# Antibody mutations at the interface with a translation elongation factor-like protein

The target is a bacterial translation elongation factor-like protein.

Target sequence: MAEELIGKVVHYFNKIGVVVVKVEKGSLAVGDKIKFRHGEHEFEQAVESLQIEKEAVDSIKKGKEAGLKVNEAVKEGWEVYKIA

Starting antibody Fv, numbered sequentially along each chain: VH: EVQLQQSGPELVQPGASVKISCKTSGYTFTNFAMHWVKQSHGKSLEWIGGIYDGYNEISYKQSFKDKATLTVDKSSSTAYMELNSLTSEDSAVYYCATYRFDYWGQGTLVTVSA VL: DILLTQSPAILSVSPGERVSFSCRASQSGGLVVHWFQQRINGSPRLLIEYTSKRPSGIPSRFSGSGSGTDFTLTINSVESEDIADYYCQQMYNDVYTFGSGTKLEIK

In silico complex, binder last:
């Protein structure tokens, strides 16, 4: 199955349910299906929006960070995968 | 080159307030974020709080929630921390640091006279 | 809140020795720690991020490891310029916590 490790969680704002993801490989775009994983714990969701500096963006590439809403709580260091 | 330039040392009386500035240059914040850290003489580092202007969020360590107020001025690339109702326990060096703690200011010594 | 306890409080070693710094969290909270070096009269300097990643410009003699509640910073061959205080740090629930610190001395 095509799971590609694309980056990691670098911050989580628990009050607003927003994660900041840094892309370390490939890209991350609105409409992608992604998986958050740490050990045996994981969940999947769609990327419904991406935010940089209060502005919506369509995508980010390697070396960039963006905020996105998450369905479940995560922690700094969780891995982020893109799913085919 | 990234630089964080803090305002100079402060000698203040008990009960006063002080506002410390941290001017950034050569650094573009995705979120325009800044952390503040206290270090009393001979003691460990203590995180005070962080302001994450790009997300309209401010987080404080609970013990500093009524002591410190964090603000930013994006037009001047300057972050501020105001400390109120100063006591001798507030005497310390105060640092600003970037979002990922990879750059730090030079520190601002605050001395509250007894 | 997470308490990060570093042990020992003081490490005294000879140049060229391998030294390890311990950082223990009071409970499982965050997944990673970051390590900082602070030389006398200096500002803290990021040394290791995300437990084991060495930022650009940090000498290869520094490494980090650990998981759960136990984390370690290692200097594989101590140099005189490594005299400093060392702090671990962890973020959990929007709060950053620094460890109690370990002072490195060179005999």
């Amino acid at each position: 199955m095509a799971e590609e490790l694309i980056g990691k969680v670098v911050h989580y704002f628990n009050k607003i349910g927003v994660v900041v993801v840094k892309v370390e490989k490939g890209s991350l775009a609105v409409g992608d299906k992604i998986k958050f994983r740490h050990g045996e714990h994981e969940f999947e969701q769609a990327v419904e929006s991406l935010q940089i500096e209060k502005e919506a963006v369509d995508s980010i590439k390697k070396g960039k960070e963006a905020g996105l809403k998450v369905n479940e709580a995560v922690k700094e260091g969780w891995e982020v995968y893109k799913i085919a | 080159e990234v630089q964080l330039q803090q305002s100079g040392p402060e000698l203040v009386q008990p009960g006063a307030s002080v506002k410390i500035s941290c001017k950034t240059s050569g650094y573009t914040f995705t979120n325009f974020a800044m952390h503040w850290v206290k270090q009393s003489h001979g003691k460990s580092l203590e995180w005070i709080g962080g302001i994450y202007d790009g997300y309209n969020e401010i987080s404080y360590k609970q013990s500093f929630k009524d002591k410190a107020t964090l603000t930013v001025d994006k037009s001047s690339s300057t972050a501020y921390m105001e400390l109120n109702s100063l006591t001798s326990e507030d005497s310390a060096v105060y640092y600003c640091a970037t979002y990922r703690f990879d750059y730090w200011g030079q520190g601002t010594l605050v001395t509250v006279s007894a | 809140d997470i308490l990060l306890t570093q042990s020992p409080a003081i490490l005294s070693v000879s140049p060229g020795e391998r030294v390890s710094f311990s950082c223990r969290a009071s409970q499982s909270g965050g997944l990673v720690v970051h390590w900082f070096q602070q030389r006398i009269n200096g500002s803290p300097r990021l040394l290791i991020e995300y437990t084991s990643k060495r930022p650009s410009g940090i000498p290869s003699r520094f490494s980090g490891s650990g998981s759960g509640t136990d984390f370690t910073l290692t200097i594989n061959s101590v140099e005189s310029e490594d005299i400093a205080d060392y702090y671990c740090q962890q973020m959990y629930n929007d709060v950053y916590t620094f460890g109690s610190g370990t002072k490195l001395e060179i005999k």

All structures and outcomes here are computational predictions, not laboratory measurements.

## CDR-H2, CDR-L1 and CDR-H1

Relative to the starting design, which serves as the first template, heavy D53E makes the predicted interaction neither stronger nor weaker. Heavy Asp53 forms a salt bridge and a backbone hydrogen bond with target Lys54. The longer glutamate keeps only the salt bridge, so either acid appears to serve. The template keeps Asp53.

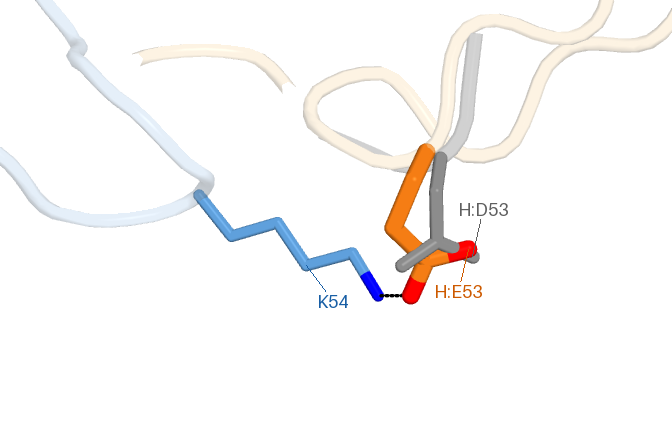
Heavy D53E beside target Lys54, with the old side chain in gray, the new one in orange and target residues in blue. The close-ups each come from a single predicted structure, whose polar contacts are dashed; the text counts only contacts that most of the models share.

Light L31A gives a large predicted improvement. Light Leu31 lies against target His38, Lys75 and Trp78, whereas alanine touches His38 and Gly77. Neighboring light Val32 also reaches Gly77, although light Asp94 loses its hydrogen bond to the target Asn14 backbone. The smaller side chain probably lets CDR-L1 settle closer to the target. This mutant becomes the template.

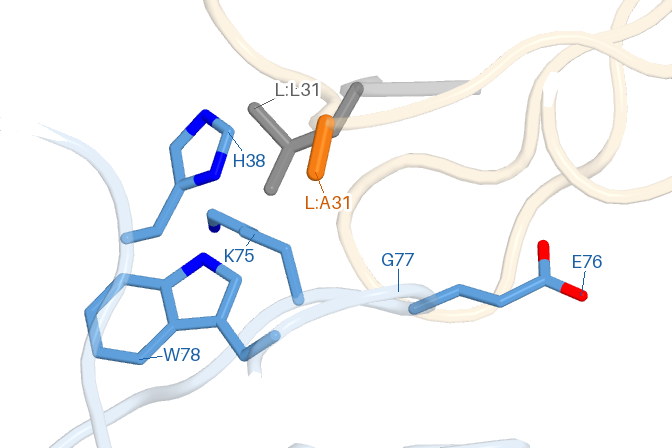
Light L31A with target His38, Lys75, Glu76, Gly77 and Trp78.

For this binder, heavy N31K + light A31N is predicted to hinder binding severely. Heavy position 31 goes from grazing target Glu53 to making a backbone hydrogen bond with it. Light Asn31 hydrogen-bonds to target His38 but gives up Gly77, and light His34 stops packing against target Glu76. Renewed crowding at light position 31 may outweigh the new bonds, though the two mutations cannot be separated. Neither is kept.

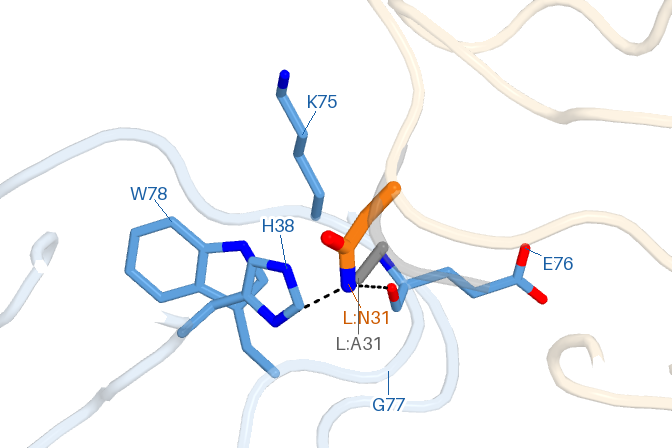
Light A31N with target His38 and the stretch from Lys75 to Trp78.

Following heavy T30P + Y55K, the modelled complex is much less stable. In the template, heavy Thr30 rests on target Glu53, and heavy Tyr55 covers target Phe13, Val18, Val20 and Gly67. The mutant cannot be placed reliably, so its contacts are unknown. Putting a charge in place of a ring on this hydrophobic patch is a plausible cause, but proline could also distort CDR-H1. The template stands.

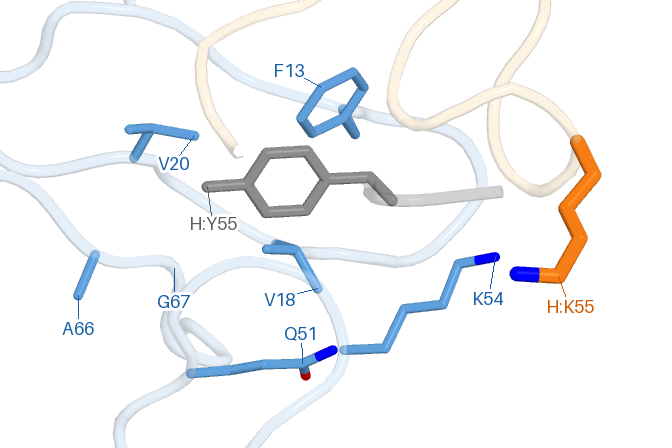
Heavy Y55K overlaid on the template's pose, near target Phe13, Val18, Val20, Gln51, Lys54, Ala66 and Gly67.

Compared with the template, heavy G54D + I58V weakens the predicted interaction. Heavy Gly54 only brushes the target loop, while aspartate presses against target Glu53, bringing two acids together. Heavy Val58 loses the backbone hydrogen bond that Ile58 makes with target Lys15. Light Asp94 and Tyr96 gain hydrogen bonds, but other light-chain packing on target His11 and Glu76 disappears. Either mutation could be responsible, and both are dropped.

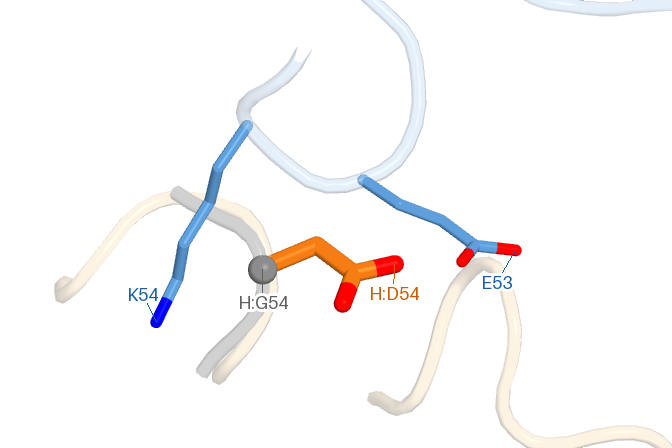
Heavy G54D beside target Glu53 and Lys54.

## CDR-H3, CDR-H2 and the light chain around target Val10 and Phe13

Heavy R100W is a major predicted setback. Heavy Arg100 forms a salt bridge with target Glu65 while sitting near the like charge of Lys22. Tryptophan trades these for packing against target Val10 and Glu65, and light Asp94 regains its bond to the target Asn14 backbone. A broad, rigid ring may fit poorly among these charged side chains. Arg100 stays.

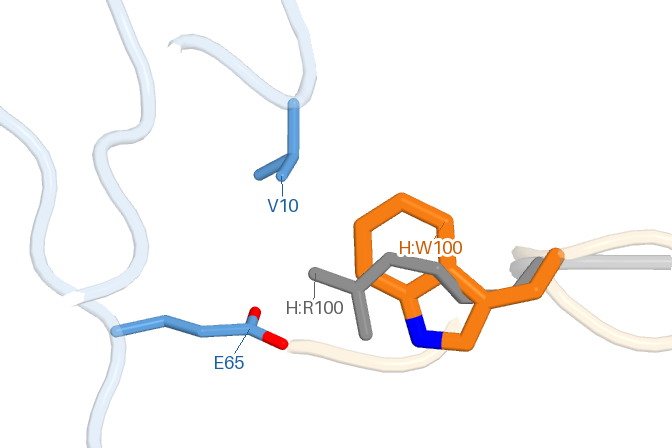
Heavy R100W with target Val10 and Glu65.

Heavy E57F + light M91L is expected to help binding. Heavy Glu57 touches target Phe13 and Ile16 and forms a salt bridge with Lys15. Phenylalanine gives up the bridge and packs against all three, which suits two hydrophobic residues and the aliphatic stem of a lysine. Light Leu91 keeps methionine's contacts with target His11 and Glu76.

Elsewhere, light Tyr50 shifts from target Glu76 to Val10, hydrogen-bonding to its backbone, and light Ala31 reaches target Lys75. Light Val32 and His34 each lose some packing. The gain belongs to the pair, and both mutations enter the template.

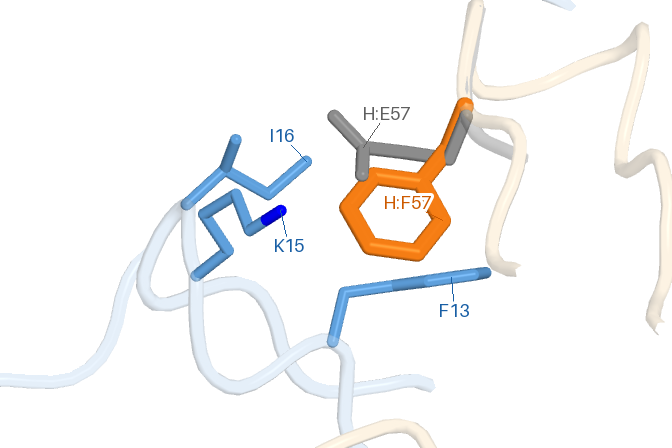
Heavy E57F with target Phe13, Lys15 and Ile16.

With heavy G54L + light Y50D, the predicted stability of the complex falls sharply. In this template, heavy Gly54 makes a backbone-to-backbone hydrogen bond with target Lys54, which leucine replaces with packing on Glu53 and Lys54. Light Asp50 gains a salt bridge to target Lys8, but loses tyrosine's packing and its bond to Val10, and sits near the negative charge of Glu76. Light Tyr96 also loses a hydrogen bond to Glu76. The new bridge seems poor compensation, and the pair is discarded.

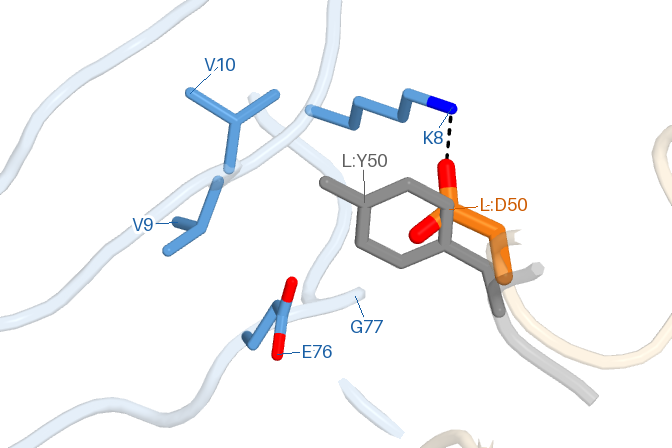
Light Y50D with target Lys8, Val9, Val10, Glu76 and Gly77.

Against the template, heavy R100N leaves the predicted interaction about as strong. Asparagine makes no persistent target contact, giving up arginine's packing on Val10 and salt bridge to Glu65, but also its proximity to Lys22. The bridge therefore looks dispensable, which suggests that the earlier tryptophan suffers from its own bulk or shape. The template retains Arg100.

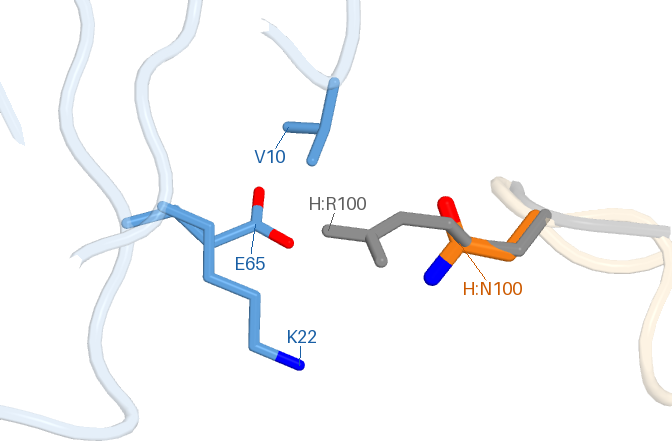
Heavy R100N near target Val10, Lys22 and Glu65.

## CDR-L3 beside target His11 and Asn14

Light N93D comes out as a neutral change in the prediction. Light Asn93 hardly reaches target Asn14, and aspartate forms a hydrogen bond with it. Such a peripheral bond may do little more than replace one to water. The mutation is not carried forward.

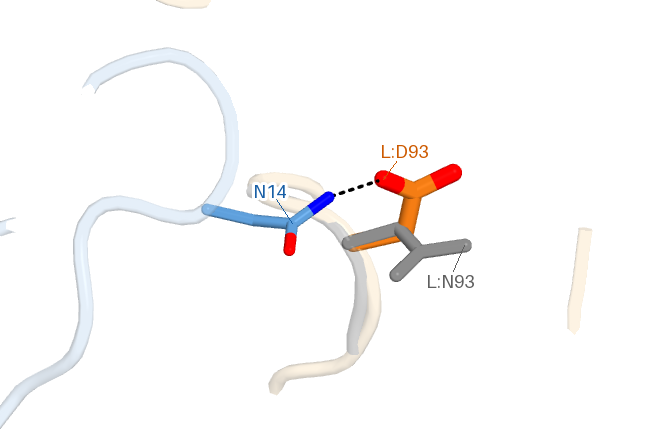
Light N93D beside target Asn14.

For this binder, light L91R + N93Q is predicted to hinder binding greatly. Light Arg91 keeps leucine's packing on target His11 and Glu76 and adds hydrogen bonds to His11 and the Tyr12 backbone. Light Gln93, like asparagine, only skims Asn14. However, the bonds from heavy Tyr99 to target Glu65 and from light Tyr50 to target Val10 are lost. A long, charged side chain at position 91 may disturb the center of the interface, though it is not tested alone. The template is unchanged.

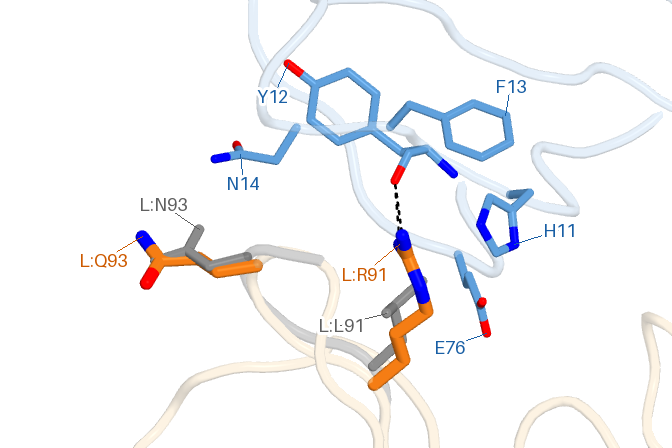
Light L91R + N93Q with target His11, Tyr12, Phe13, Asn14 and Glu76.

## Loops facing target His11, Glu53 and Lys75 to Trp78

Following heavy Y99F + light V32A, the modelled complex is more stable. Heavy Phe99 keeps tyrosine's packing on target His11 but, lacking the hydroxyl, loses the hydrogen bond to Glu65. Light Val32 rests against target Glu76, whereas alanine pairs with it backbone to backbone. Light Gly30 gains a backbone hydrogen bond to target Trp78, and light Tyr50 and Tyr96 pack against Glu76, while light Ala31 leaves His38.

As with L31A, trimming CDR-L1 seems to allow a closer approach, although the share due to Y99F is unknown. Both mutations join the template.

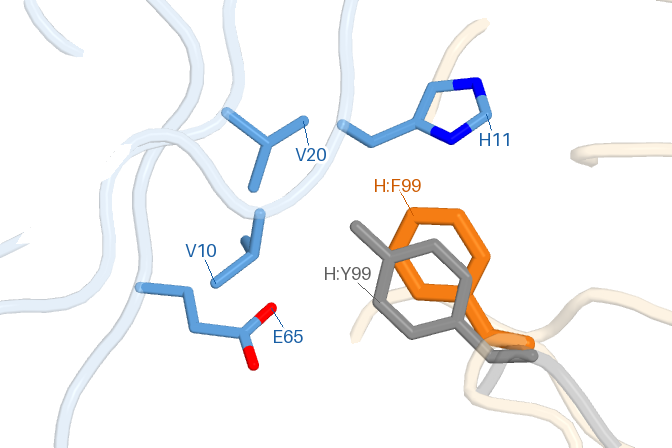
Heavy Y99F with target Val10, His11, Val20 and Glu65.

Relative to the template, heavy Y52Q + light A31W makes the predicted interaction much weaker. Heavy Tyr52 spans target His11 and Phe13, but glutamine reaches only Phe13. Light Trp31 touches just target Lys75, as alanine does, and the bond from light Gly30 to target Trp78 breaks. CDR-H2 contacts also shift, with heavy Asn56 letting go of target Lys54. Losing one ring from the center and crowding CDR-L1 with another could both contribute. Neither mutation is kept.

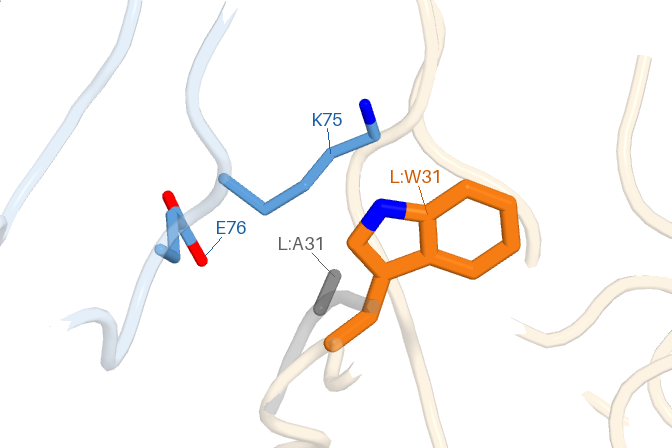
Light A31W with target Lys75 and Glu76.

Heavy N31R + light L91P amounts to a large predicted setback. Heavy Asn31 now makes a backbone hydrogen bond with target Glu53, which arginine only grazes despite its opposite charge. Light Pro91 keeps the contact with target Glu76 but loses His11, and may also constrain CDR-L3. Heavy Lys74 comes near the like charge of target Lys54. With losses at both mutated sites, the cause is unresolved, and the template stands.

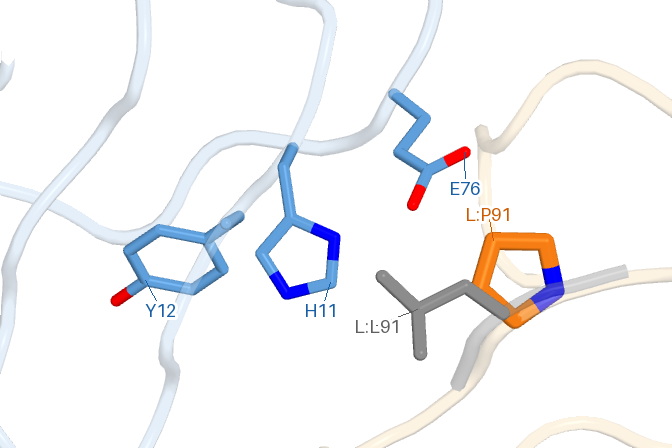
Light L91P with target His11, Tyr12 and Glu76.

Heavy F32H + light Y92Q is predicted to be roughly binding-neutral. Heavy Phe32 and light Tyr92 make only glancing contact with target Glu53 and Lys75, respectively, and each replacement hydrogen-bonds to the same partner. Heavy Lys74 again approaches target Lys54. As with N93D, extra bonds at the rim appear to add little, and the pair is not adopted.

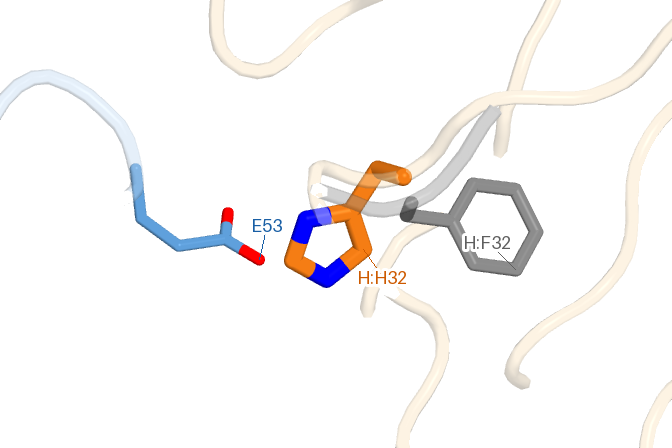
Heavy F32H beside target Glu53.

## The interface as a whole

The best design carries heavy E57F + Y99F and light L31A + V32A + M91L. Its interface is modelled with confidence, and its predicted binding is far better than that of the starting design.

Best design: VH: EVQLQQSGPELVQPGASVKISCKTSGYTFTNFAMHWVKQSHGKSLEWIGGIYDGYNFISYKQSFKDKATLTVDKSSSTAYMELNSLTSEDSAVYYCATFRFDYWGQGTLVTVSA VL: DILLTQSPAILSVSPGERVSFSCRASQSGGAAVHWFQQRINGSPRLLIEYTSKRPSGIPSRFSGSGSGTDFTLTINSVESEDIADYYCQQLYNDVYTFGSGTKLEIK

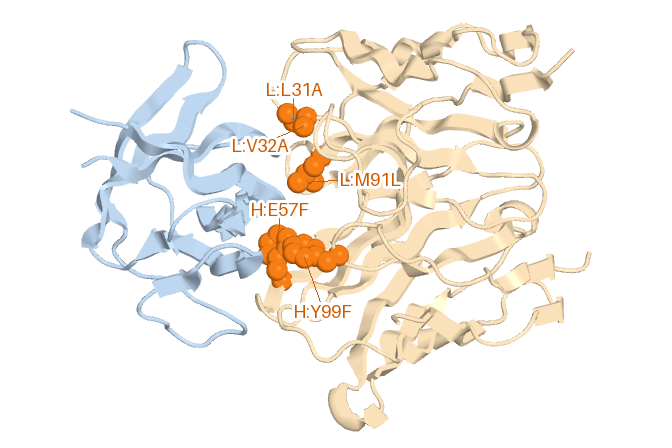
The whole final complex, with the target in pale blue, the antibody in pale orange and side chains that differ from the start as orange spheres.

The predictions favor aromatic cover for the target's His11, Phe13, Ile16, Val18 and Val20, supplied by heavy Tyr52, Tyr55, Phe57 and Phe99. On the light chain, they favor leucine at 91 against target His11 and Glu76, and tyrosine at 50 along Lys8 and Val10. Light Tyr96 and His34, never mutated here, hydrogen-bond to target Glu76.

Where the backbones meet, the predictions favor small residues: alanine at light 31 and 32 against target Lys75 to Trp78, and glycine at heavy 54 beside target Lys54. Of these, only light Ala31 is supported by a single mutation, and the other preferences rest on paired changes.

The changes to avoid are a tryptophan at heavy 100 and, judging from paired mutants, larger residues at light 31 or heavy 54, arginine or proline at light 91, long basic residues at heavy 31, and polar replacements for the interface tyrosines. Heavy 53 accepts either acid, heavy 100 tolerates asparagine, and added hydrogen bonds at the rim bring no clear predicted gain.